# Designing a minibinder against the Geomicrobium mobilization protein

The binder covers a mixed patch of the target: an edge strand near the N-terminus, the polar loop after it, and a greasy corner where a later loop runs into a helix. The target is a mobilization protein from Geomicrobium, possibly a single domain of it. The binder is a 67-residue minibinder with three helices. All structures and rankings described here were computed, and no experiment stands behind any of them.

Target sequence: MAKVQLSHFRNGLTPPITAIANHLNYIEHKEPQQRFFGKSLTDRRAFVQKIDRQTSAIEPAFRLQISFSYLELDFKQVIQAAMWRLERQLRIDFDWIAMVHCESSDSHVHVIIRGCDLHGEPLIFYPSYVLQLKRQIEAIENEQLRNEEKEREIASYLINISRN

Starting binder sequence: MSLSLEEAEELIDEFRENSDEYNAIAAELKAAGDLRRAAQYARLAWIWDPEGPEDEGPRQILREVLN

Predicted complex (target, then binder):
Amino acid sequence: MAKVQLSHFRNGLTPPITAIANHLNYIEHKEPQQRFFGKSLTDRRAFVQKIDRQTSAIEPAFRLQISFSYLELDFKQVIQAAMWRLERQLRIDFDWIAMVHCESSDSHVHVIIRGCDLHGEPLIFYPSYVLQLKRQIEAIENEQLRNEEKEREIASYLINISRN
Amino acid sequence: MSLSLEEAEELIDEFRENSDEYNAIAAELKAAGDLRRAAQYARLAWIWDPEGPEDEGPRQILREVLN
Repeated sequence: MAKVQLSHFRNGLTPPITAIANHLNYIEHKEPQQRFFGKSLTDRRAFVQKIDRQTSAIEPAFRLQISFSYLELDFKQVIQAAMWRLERQLRIDFDWIAMVHCESSDSHVHVIIRGCDLHGEPLIFYPSYVLQLKRQIEAIENEQLRNEEKEREIASYLINISRN
Repeated sequence: MSLSLEEAEELIDEFRENSDEYNAIAAELKAAGDLRRAAQYARLAWIWDPEGPEDEGPRQILREVLN
């Protein structure tokens, strides 16, 4: 049910830095009520500058679109936790930026991962990373749902004892 | 959570689509004379190819999710 779609910036003929900058600009303008979040940088221009300054990257960046199993989640928390768990599982310190995209019937998160890790090593995004990330997202989704169920049970109990 | 056969096939189809995109980029680079980068992207296309690497690729994923 959680879905992780990887796509690529077209960079076969020229460095795609303009396409990346335009994509981040598009995301920002499409969601004026949302803010970028990420590993460390939340400024899209600073993130693009880091991509532009890469000298060893194979791909300049990776683009992910992430859809969720449930509609009423804290999607920012889901992505932050899932990325942290993935980084520990793979022993890679990704450099990434993201934004929640909220539409009436379809919420998803755009994630851009820089082509080098925080240690300057060039990255390949392997097919197994997609499955591993999906599993981490689903684990966090289930934790949020269980926590919400527990909070509702506590609230119901407190209402009941206040009437007695 | 395990994947159904249908979900696994959808995932593998998505991997093939990414492999095809990498091959398209490699072909563009080759036509432009950038043979080094064309070879890098051809290797990426192979990594994502469902018929490619036995380990660390789509074939490994299929074995794991169907078992």

In the starting model, binder helix 1 lay along the strand and polar loop, with Asn18 and Tyr22 hydrogen-bonded to target His8 and Glu28 paired with target Arg10. On helix 2, Tyr41 bonded to target Asn11 and to the backbone of Ile58, while Trp48 filled the corner formed by target Leu6, Phe125, Tyr126, Pro127 and Val130. Helix 3 added Ile61, against target Pro127, Ser128 and Leu131. Each candidate below was built on the running best at that point.

## 1. E28V/R37S/L44D/W48G

This candidate changed one residue on helix 1 and three on helix 2. It ranked far worse in the predictions, so the start remained the running best. Glu28 had bridged to target Arg10, Leu44 had packed on target Glu59 and Ile124, and Trp48 had filled the greasy corner; Arg37 had made only marginal contact. The model gave no pose reliable enough to show the new contacts. A likely reason is the loss of greasy surface at 44 and 48, though four mutations came together.

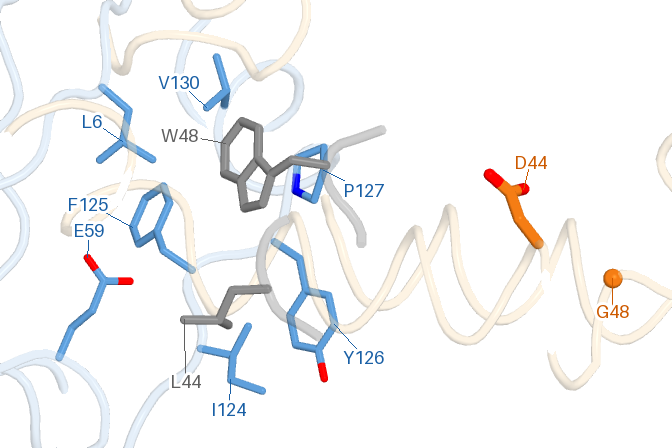
W48G and L44D in orange over the old side chains in gray, laid onto the earlier pose, with target residues in blue, including Leu6, Glu59, Ile124, Tyr126 and Pro127. Here and below, any dashes link polar atoms that lie close in one sampled model; some don't hold up in repeat predictions, and the text doesn't count them.

## 2. E14Q/Q40I

One mutation fell on helix 1, facing the target's edge strand, and one on helix 2, near target Ile58. The pair ranked better and became the running best. Glu14 had made only slight contact with the strand; the side chain of Gln14 was modelled hydrogen-bonding to the backbone of target Val4 and Leu6 and packing on Gln5. Ile40 kept less contact with Ile58 than Gln40 had. Binder Glu7 also gained a salt bridge with target Lys134. Neutral glutamine probably suits the strand's polar backbone, but the ranking belongs to the pair.

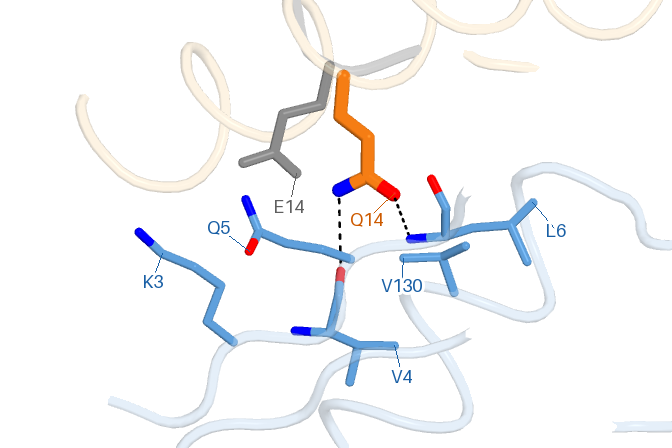
E14Q beside target Lys3, Val4, Gln5, Leu6 and Val130.

## 3. E7T/Y22W/Y41I

All three mutations sat on contact residues, two on helix 1 and one on helix 2. The candidate ranked far worse and was not carried forward. Glu7 had paired with target Lys134, Tyr22 had hydrogen-bonded to target His8 and Glu59, and Tyr41 had bonded to Asn11 and the backbone of Ile58. No trustworthy pose came back, so the new contacts are unknown. Isoleucine cannot make the side-chain hydrogen bonds of Tyr41, which may be part of the predicted loss.

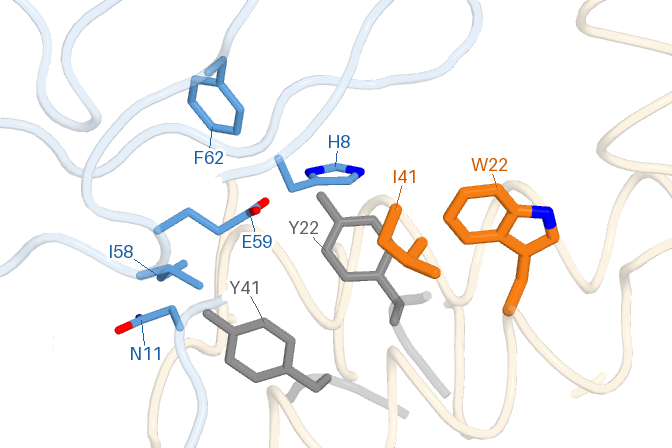
Y22W and Y41I laid onto the earlier pose, near target His8, Asn11, Ile58, Glu59 and Phe62.

## 4. L3Y/Y22W/E56K/P58T

Here the changes were spread over the N-terminal loop, helix 1, the loop before helix 3, and helix 3 itself. The candidate was expected to hurt binding badly, and the running best stood. Trp22 still packed on target His8 and Glu59, and reached Arg10, but both of Tyr22's hydrogen bonds were gone. Tyr3 packed on Leu131 and Arg135, and Thr58 exchanged packing on Pro127 for a hydrogen bond to the backbone of Ser128. Lys56 made no lasting contact. The whole pose shifted and Gln14 lost its strand contacts, which may matter more than any single substitution.

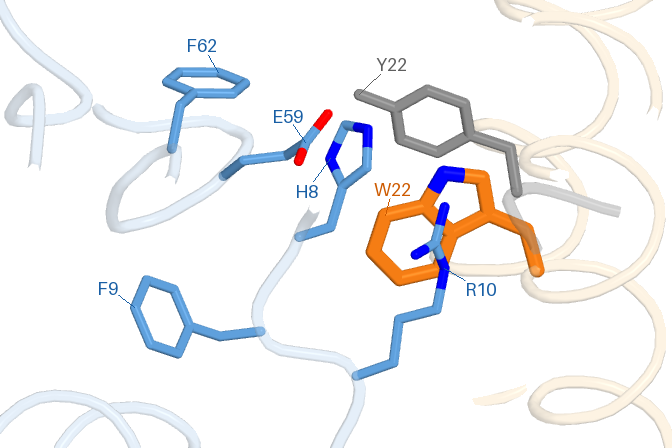
Y22W near target His8, Phe9, Arg10, Glu59 and Phe62.

## 5. E21Y/A31E/E51D/P58A

This set put a tyrosine on helix 1 facing the polar loop, altered two residues that touched nothing on the target, and trimmed Pro58 on helix 3. It ranked better and became the running best. Glu21 had made a salt bridge with target Arg10; Tyr21 packed on His8, Arg10 and Glu59 and hydrogen-bonded to Glu59. Ala58 still packed on Pro127. There were costs too, as Glu28 lost its salt bridge with Arg10 and Tyr22 its bond to Glu59. The larger aromatic surface at 21 is a plausible source of the predicted gain, but no variant isolated it.

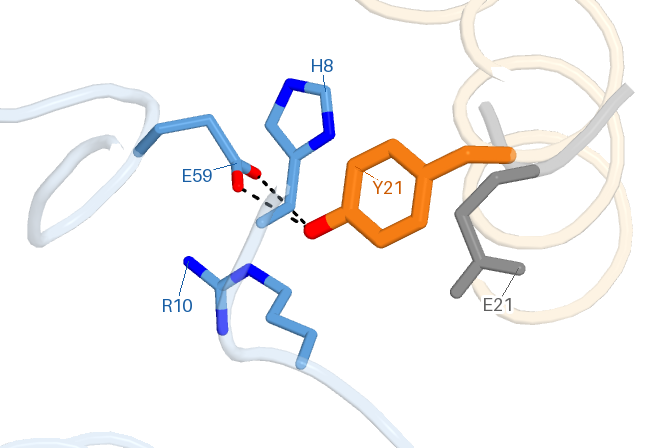
E21Y beside target His8, Arg10 and Glu59.

## 6. M1I/Q14L/I40N/Y41V

The mutations touched the N-terminus, the strand-facing Gln14 and two neighbors on helix 2. The candidate ranked far worse, leaving the running best in place. Met1 had made no steady contact, but Gln14 had bonded to the backbone of target Val4 and Leu6, Ile40 had packed on Ile58, and Tyr41 had bonded to Glu59 and the backbone of Ile58. The model offered no dependable pose to compare. Leucine and valine cannot replace those side-chain hydrogen bonds, a probable contributor to the result.

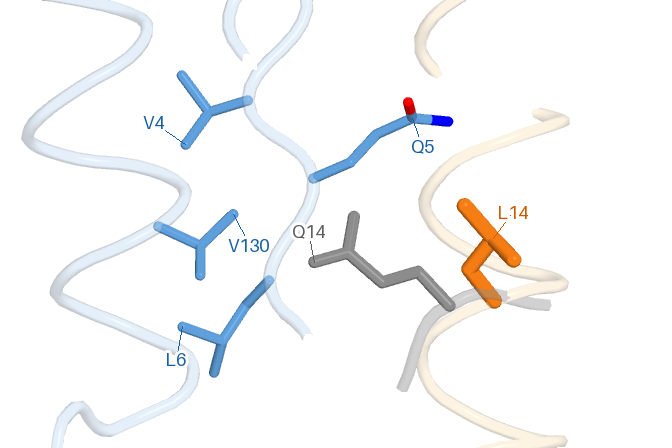
Q14L laid onto the earlier pose, near target Val4, Gln5, Leu6 and Val130.

## 7. L3M/L11E/I47E

Two greasy contact residues, Leu11 on helix 1 and Ile47 on helix 2, became acids, alongside a mild swap at position 3. The candidate was expected to hurt a great deal and was dropped. Leu11 had packed on target Leu131, where Glu11 made only marginal contact. Glu47 held on to Tyr126 but lost Pro127. Met3 behaved like Leu3, while Glu7 lost its salt bridge with Lys134. Placing charge against a greasy surface probably explains some of the drop.

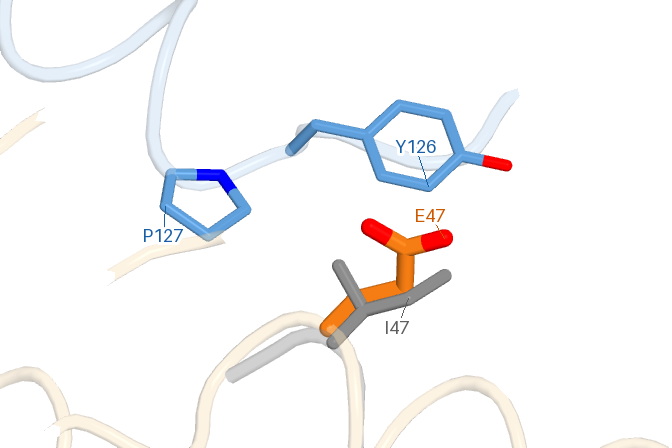
I47E beside target Tyr126 and Pro127.

## 8. E9Q/F15Y/Y21R/W48Y

Three contact residues changed here, together with Glu9, which touched nothing. The candidate ranked far worse, and the running best was kept. Phe15 had packed on target Pro127 and Val130, Tyr21 on His8, Arg10 and Glu59, and Trp48 on Leu6, Tyr126 and Pro127. With no reliable pose, their replacements cannot be followed. Arg21 would have brought a positive charge toward target Arg10, which may have counted against it.

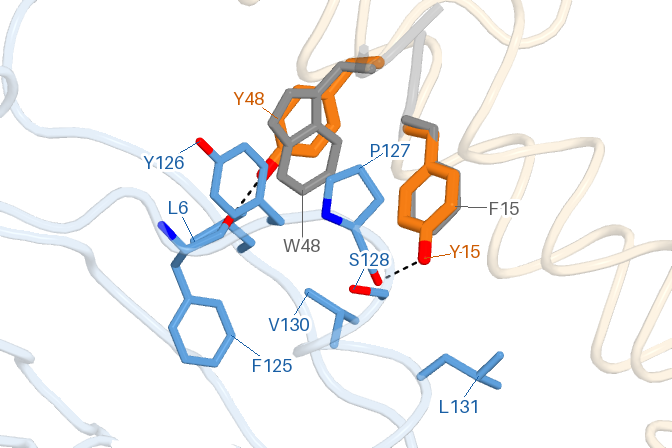
W48Y and F15Y near target Leu6, Phe125, Tyr126, Pro127, Ser128, Val130 and Leu131.

## 9. E7G/L11M/I47V/I61R

This candidate combined two conservative swaps, L11M and I47V, with the loss of an acid on helix 1 and a new arginine on helix 3. It ranked worse, so nothing was carried forward. Gly7 lost the salt bridge with target Lys134, and Arg61 lost all of Ile61's packing on Pro127, Ser128 and Leu131. Met11 still packed on Leu131, and Val47 kept Pro127 but not Tyr126. The contacts emptied at 7 and 61 fit the lower ranking, though the four changes cannot be separated.

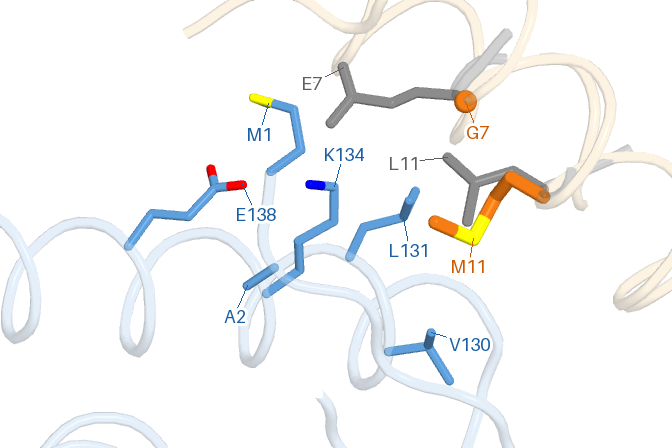
E7G and L11M near target Met1, Ala2, Val130, Leu131, Lys134 and Glu138.

## 10. E10D/Q14Y/Y21L/Y41V

Three helix 1 residues and Tyr41 on helix 2 were replaced. The prediction was far worse than the running best, which stayed as it was. Glu10 had paired with target Lys3, Gln14 had bonded to the strand backbone, and Tyr21 and Tyr41 had both packed on and bonded to Glu59. No usable pose emerged for the variant. Losing two tyrosine hydroxyls near Glu59 may have contributed, since leucine and valine side chains cannot hydrogen-bond.

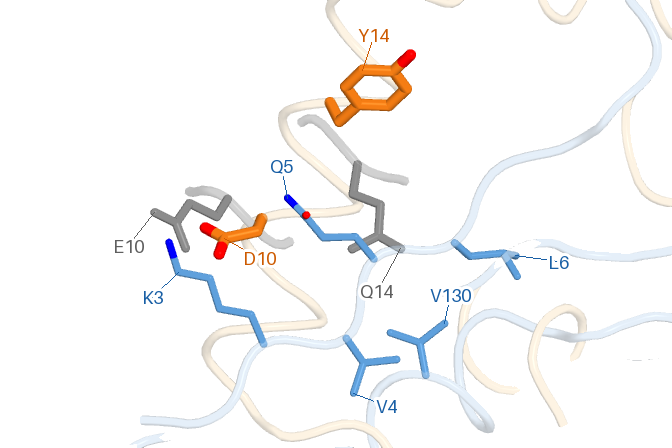
Q14Y and E10D laid onto the earlier pose, near target Lys3, Val4, Gln5, Leu6 and Val130.

## 11. N18L/W48F/I61T

One residue changed on each helix, all three at the interface. The candidate ranked worse and was set aside. Asn18 had hydrogen-bonded to target His8 and to the backbone of Leu6; Leu18 merely packed on Leu6 and Ser7. Phe48 kept the packing on Leu6, Tyr126 and Pro127 and added Ile124, while Thr61 held all of Ile61's contacts. Tyr22 also lost its contacts with His8. The missing polar bonds at 18 are the clearest change, and a reasonable but unproven explanation.

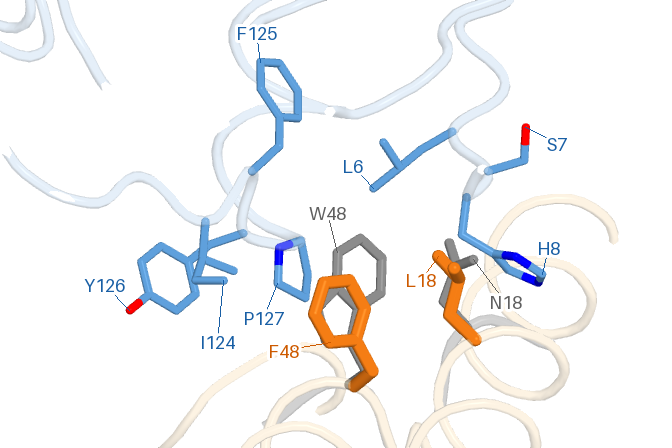
W48F and N18L near target Leu6, Ser7, His8, Ile124, Phe125, Tyr126 and Pro127.

## 12. I40N/L44A

Both mutations shortened or polarized greasy side chains on helix 2. The pair was expected to hurt badly, and the running best held. Asn40 made less contact with target Ile58 than Ile40 had, and Ala44 lost the packing on Ile124 altogether. Trp48 gained Phe125, including a hydrogen bond to its backbone, but the ranking still fell. Alanine is probably too small to fill the space at 44, although the share of each mutation is unknown.

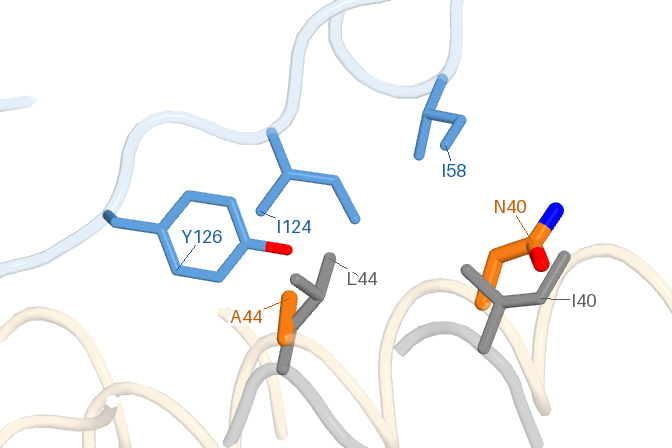
L44A and I40N beside target Ile58, Ile124 and Tyr126.

## 13. E7M/N18Q/Y22L/A58K

Three contact residues on helix 1 and one on helix 3 were altered. The candidate ranked far worse and was not kept. Met7 still packed on target Met1 but lost the salt bridge with Lys134. Gln18 preserved the hydrogen bonds to His8 and to the backbone of Leu6. Leu22, however, lost the bond to His8 and nearly all contact with Glu59, and Lys58 no longer touched Pro127. Losses at three positions fit the prediction, but do not show which weighed most.

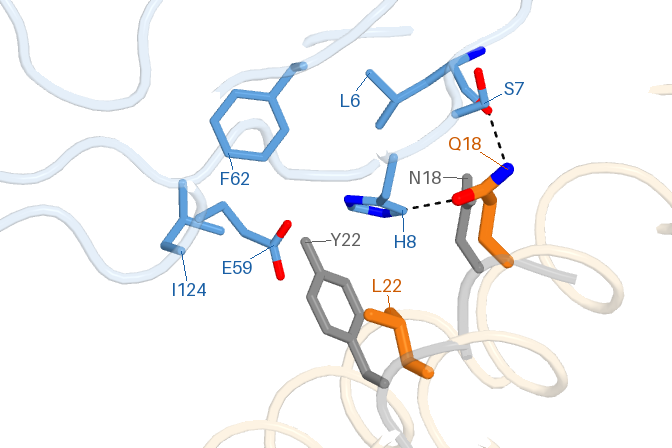
N18Q and Y22L near target Leu6, Ser7, His8, Glu59, Phe62 and Ile124.

## 14. W48M/A58I

This pair exchanged the helix 2 tryptophan for a flexible greasy chain and enlarged the small residue on helix 3. It ranked far worse, so the running best was unchanged. Met48 kept target Tyr126 and Pro127 but lost Leu6. Ile58, despite its size, lost Ala58's packing on Pro127. Nearby, Ile47 also came away from Pro127, and Asn18 lost its bond to the backbone of Leu6. Methionine has no aromatic ring to offer this corner, which may be part of the cause.

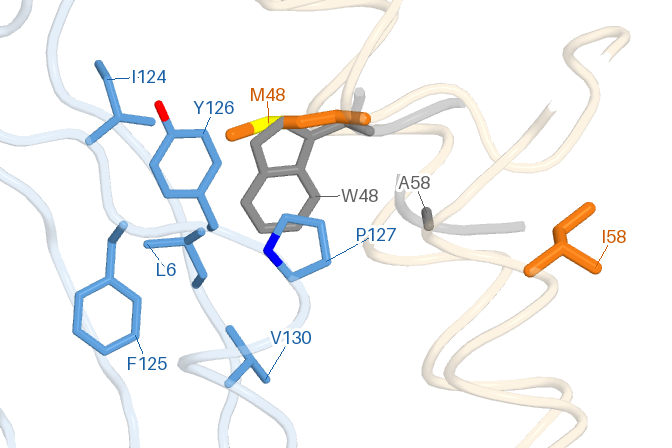
W48M and A58I near target Leu6, Ile124, Phe125, Tyr126, Pro127 and Val130.

## 15. E7R/R37M

One mutation reversed a charge on helix 1; the other removed a charge on helix 2. The candidate was predicted to be far worse and went no further. Glu7 had bridged to target Lys134, while Arg7 put a like charge beside it. Met37 removed Arg37's like-charge proximity to target Arg10, yet made no steady contact of its own. Asn18 and Tyr22 also lost bonds on the strand and loop. Repulsion at Lys134 is a sensible suspect, not an isolated one.

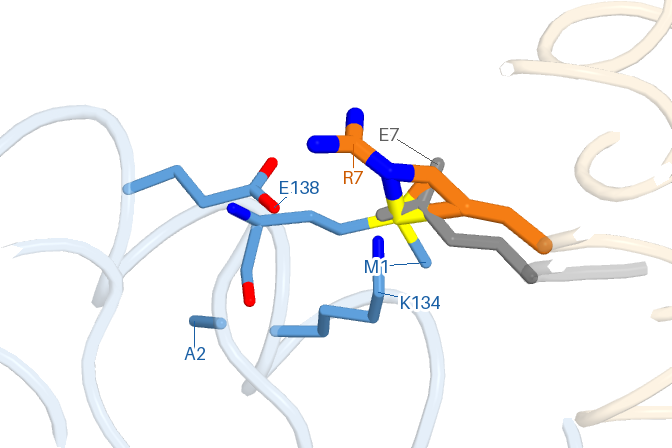
E7R beside target Met1, Ala2, Lys134 and Glu138.

## 16. E7R/N18F/Y22E/Y41S

Four polar or aromatic contact residues were replaced, three on helix 1 and one on helix 2. The candidate ranked far worse, and the running best remained. Glu7 had paired with target Lys134, Asn18 and Tyr22 had bonded to His8, and Tyr41 had packed on Ile58 and Glu59 with hydrogen bonds to both. The variant's pose was too uncertain to read. Glu22 would have carried a negative charge toward target Glu59, a possible source of trouble.

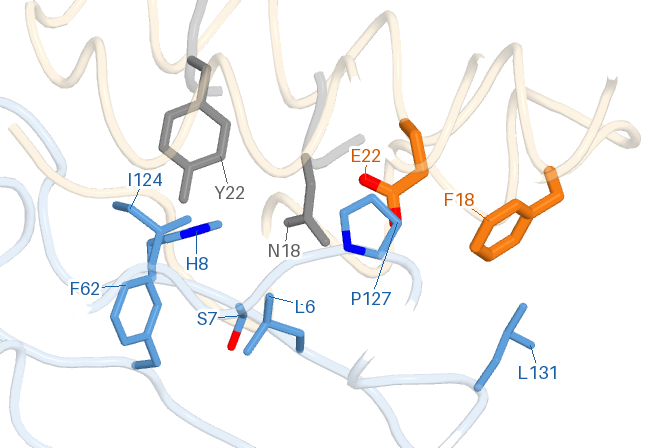
N18F and Y22E laid onto the earlier pose, near target Leu6, Ser7, His8, Phe62, Ile124, Pro127 and Leu131.

## 17. A8V/I40Q/I61V

This candidate enlarged Ala8, which touched nothing on the target, returned position 40 to glutamine, and trimmed Ile61 on helix 3. It ranked better and became the running best. Gln40 still packed on target Ile58, and Val61 kept Pro127, Ser128 and Leu131. Elsewhere, Ile25 gained packing on Gly12, and Glu28 on Gly12 and Leu13. The direct contacts of the mutated residues do not explain the predicted gain, and no single change can be credited.

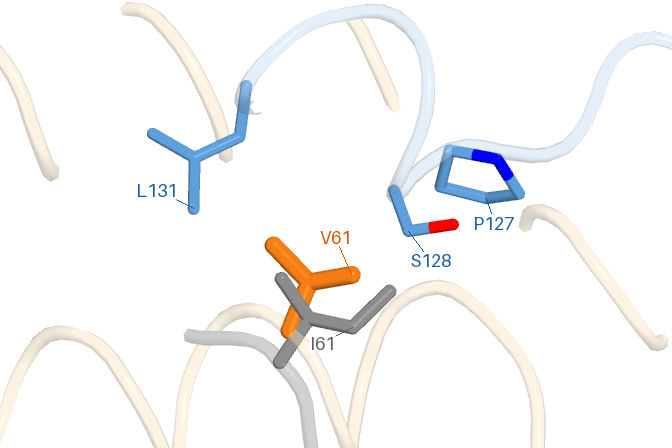
I61V beside target Pro127, Ser128 and Leu131.

## The overall best

The last candidate was the overall best, and ranked far better than the start. It differed from the start by A8V/E14Q/E21Y/A31E/E51D/P58A/I61V, with position 40 back to its original glutamine.

Final binder sequence: MSLSLEEVEELIDQFRENSDYYNAIAAELKEAGDLRRAAQYARLAWIWDPDGPEDEGARQVLREVLN

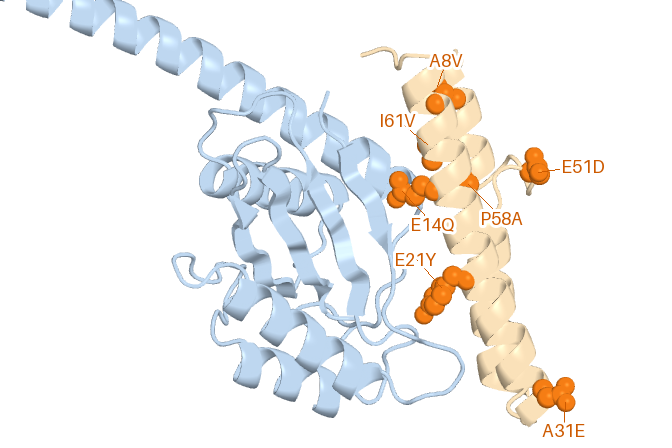
The whole final complex, with the target in pale blue, the binder in pale orange, and side chains that differ from the start as orange spheres.

## What this target wants from a binder

The predictions favor a binder that matches each part of the surface with its own chemistry. Against the greasy corner of target Leu6, Phe125, Tyr126 and Pro127, they favor tryptophan at 48: glycine, tyrosine, phenylalanine and methionine all appeared in lower-ranked candidates, although never alone. Leucine at 44 and isoleucine at 47 support it, and aspartate, alanine or glutamate there accompanied large losses. On helix 3, a small alanine at 58 and a compact greasy residue at 61, isoleucine or valine, look suitable; arginine at 61 lost its contacts.

Along the strand, glutamine at 14 is favored for its side-chain bonds to the target backbone, and leucine and tyrosine both came with large losses. Asparagine at 18 is the safest choice, though glutamine kept its hydrogen bonds. Around target His8, Arg10 and Glu59, tyrosines at 21, 22 and 41 offer both ring packing and hydrogen bonding. Every replacement tried for them ranked far worse, always in company.

Near target Lys134, an acid at 7 is favored, and arginine is best avoided. Position 40 seems more forgiving, since both glutamine and isoleucine appeared in improved candidates, while asparagine appeared only in poor ones. In general, the predictions advise against charge facing the greasy corner, like charges placed together, and greasy side chains where a hydrogen bond is needed. Because most mutations were tested in groups, these are preferences to test further, not settled rules.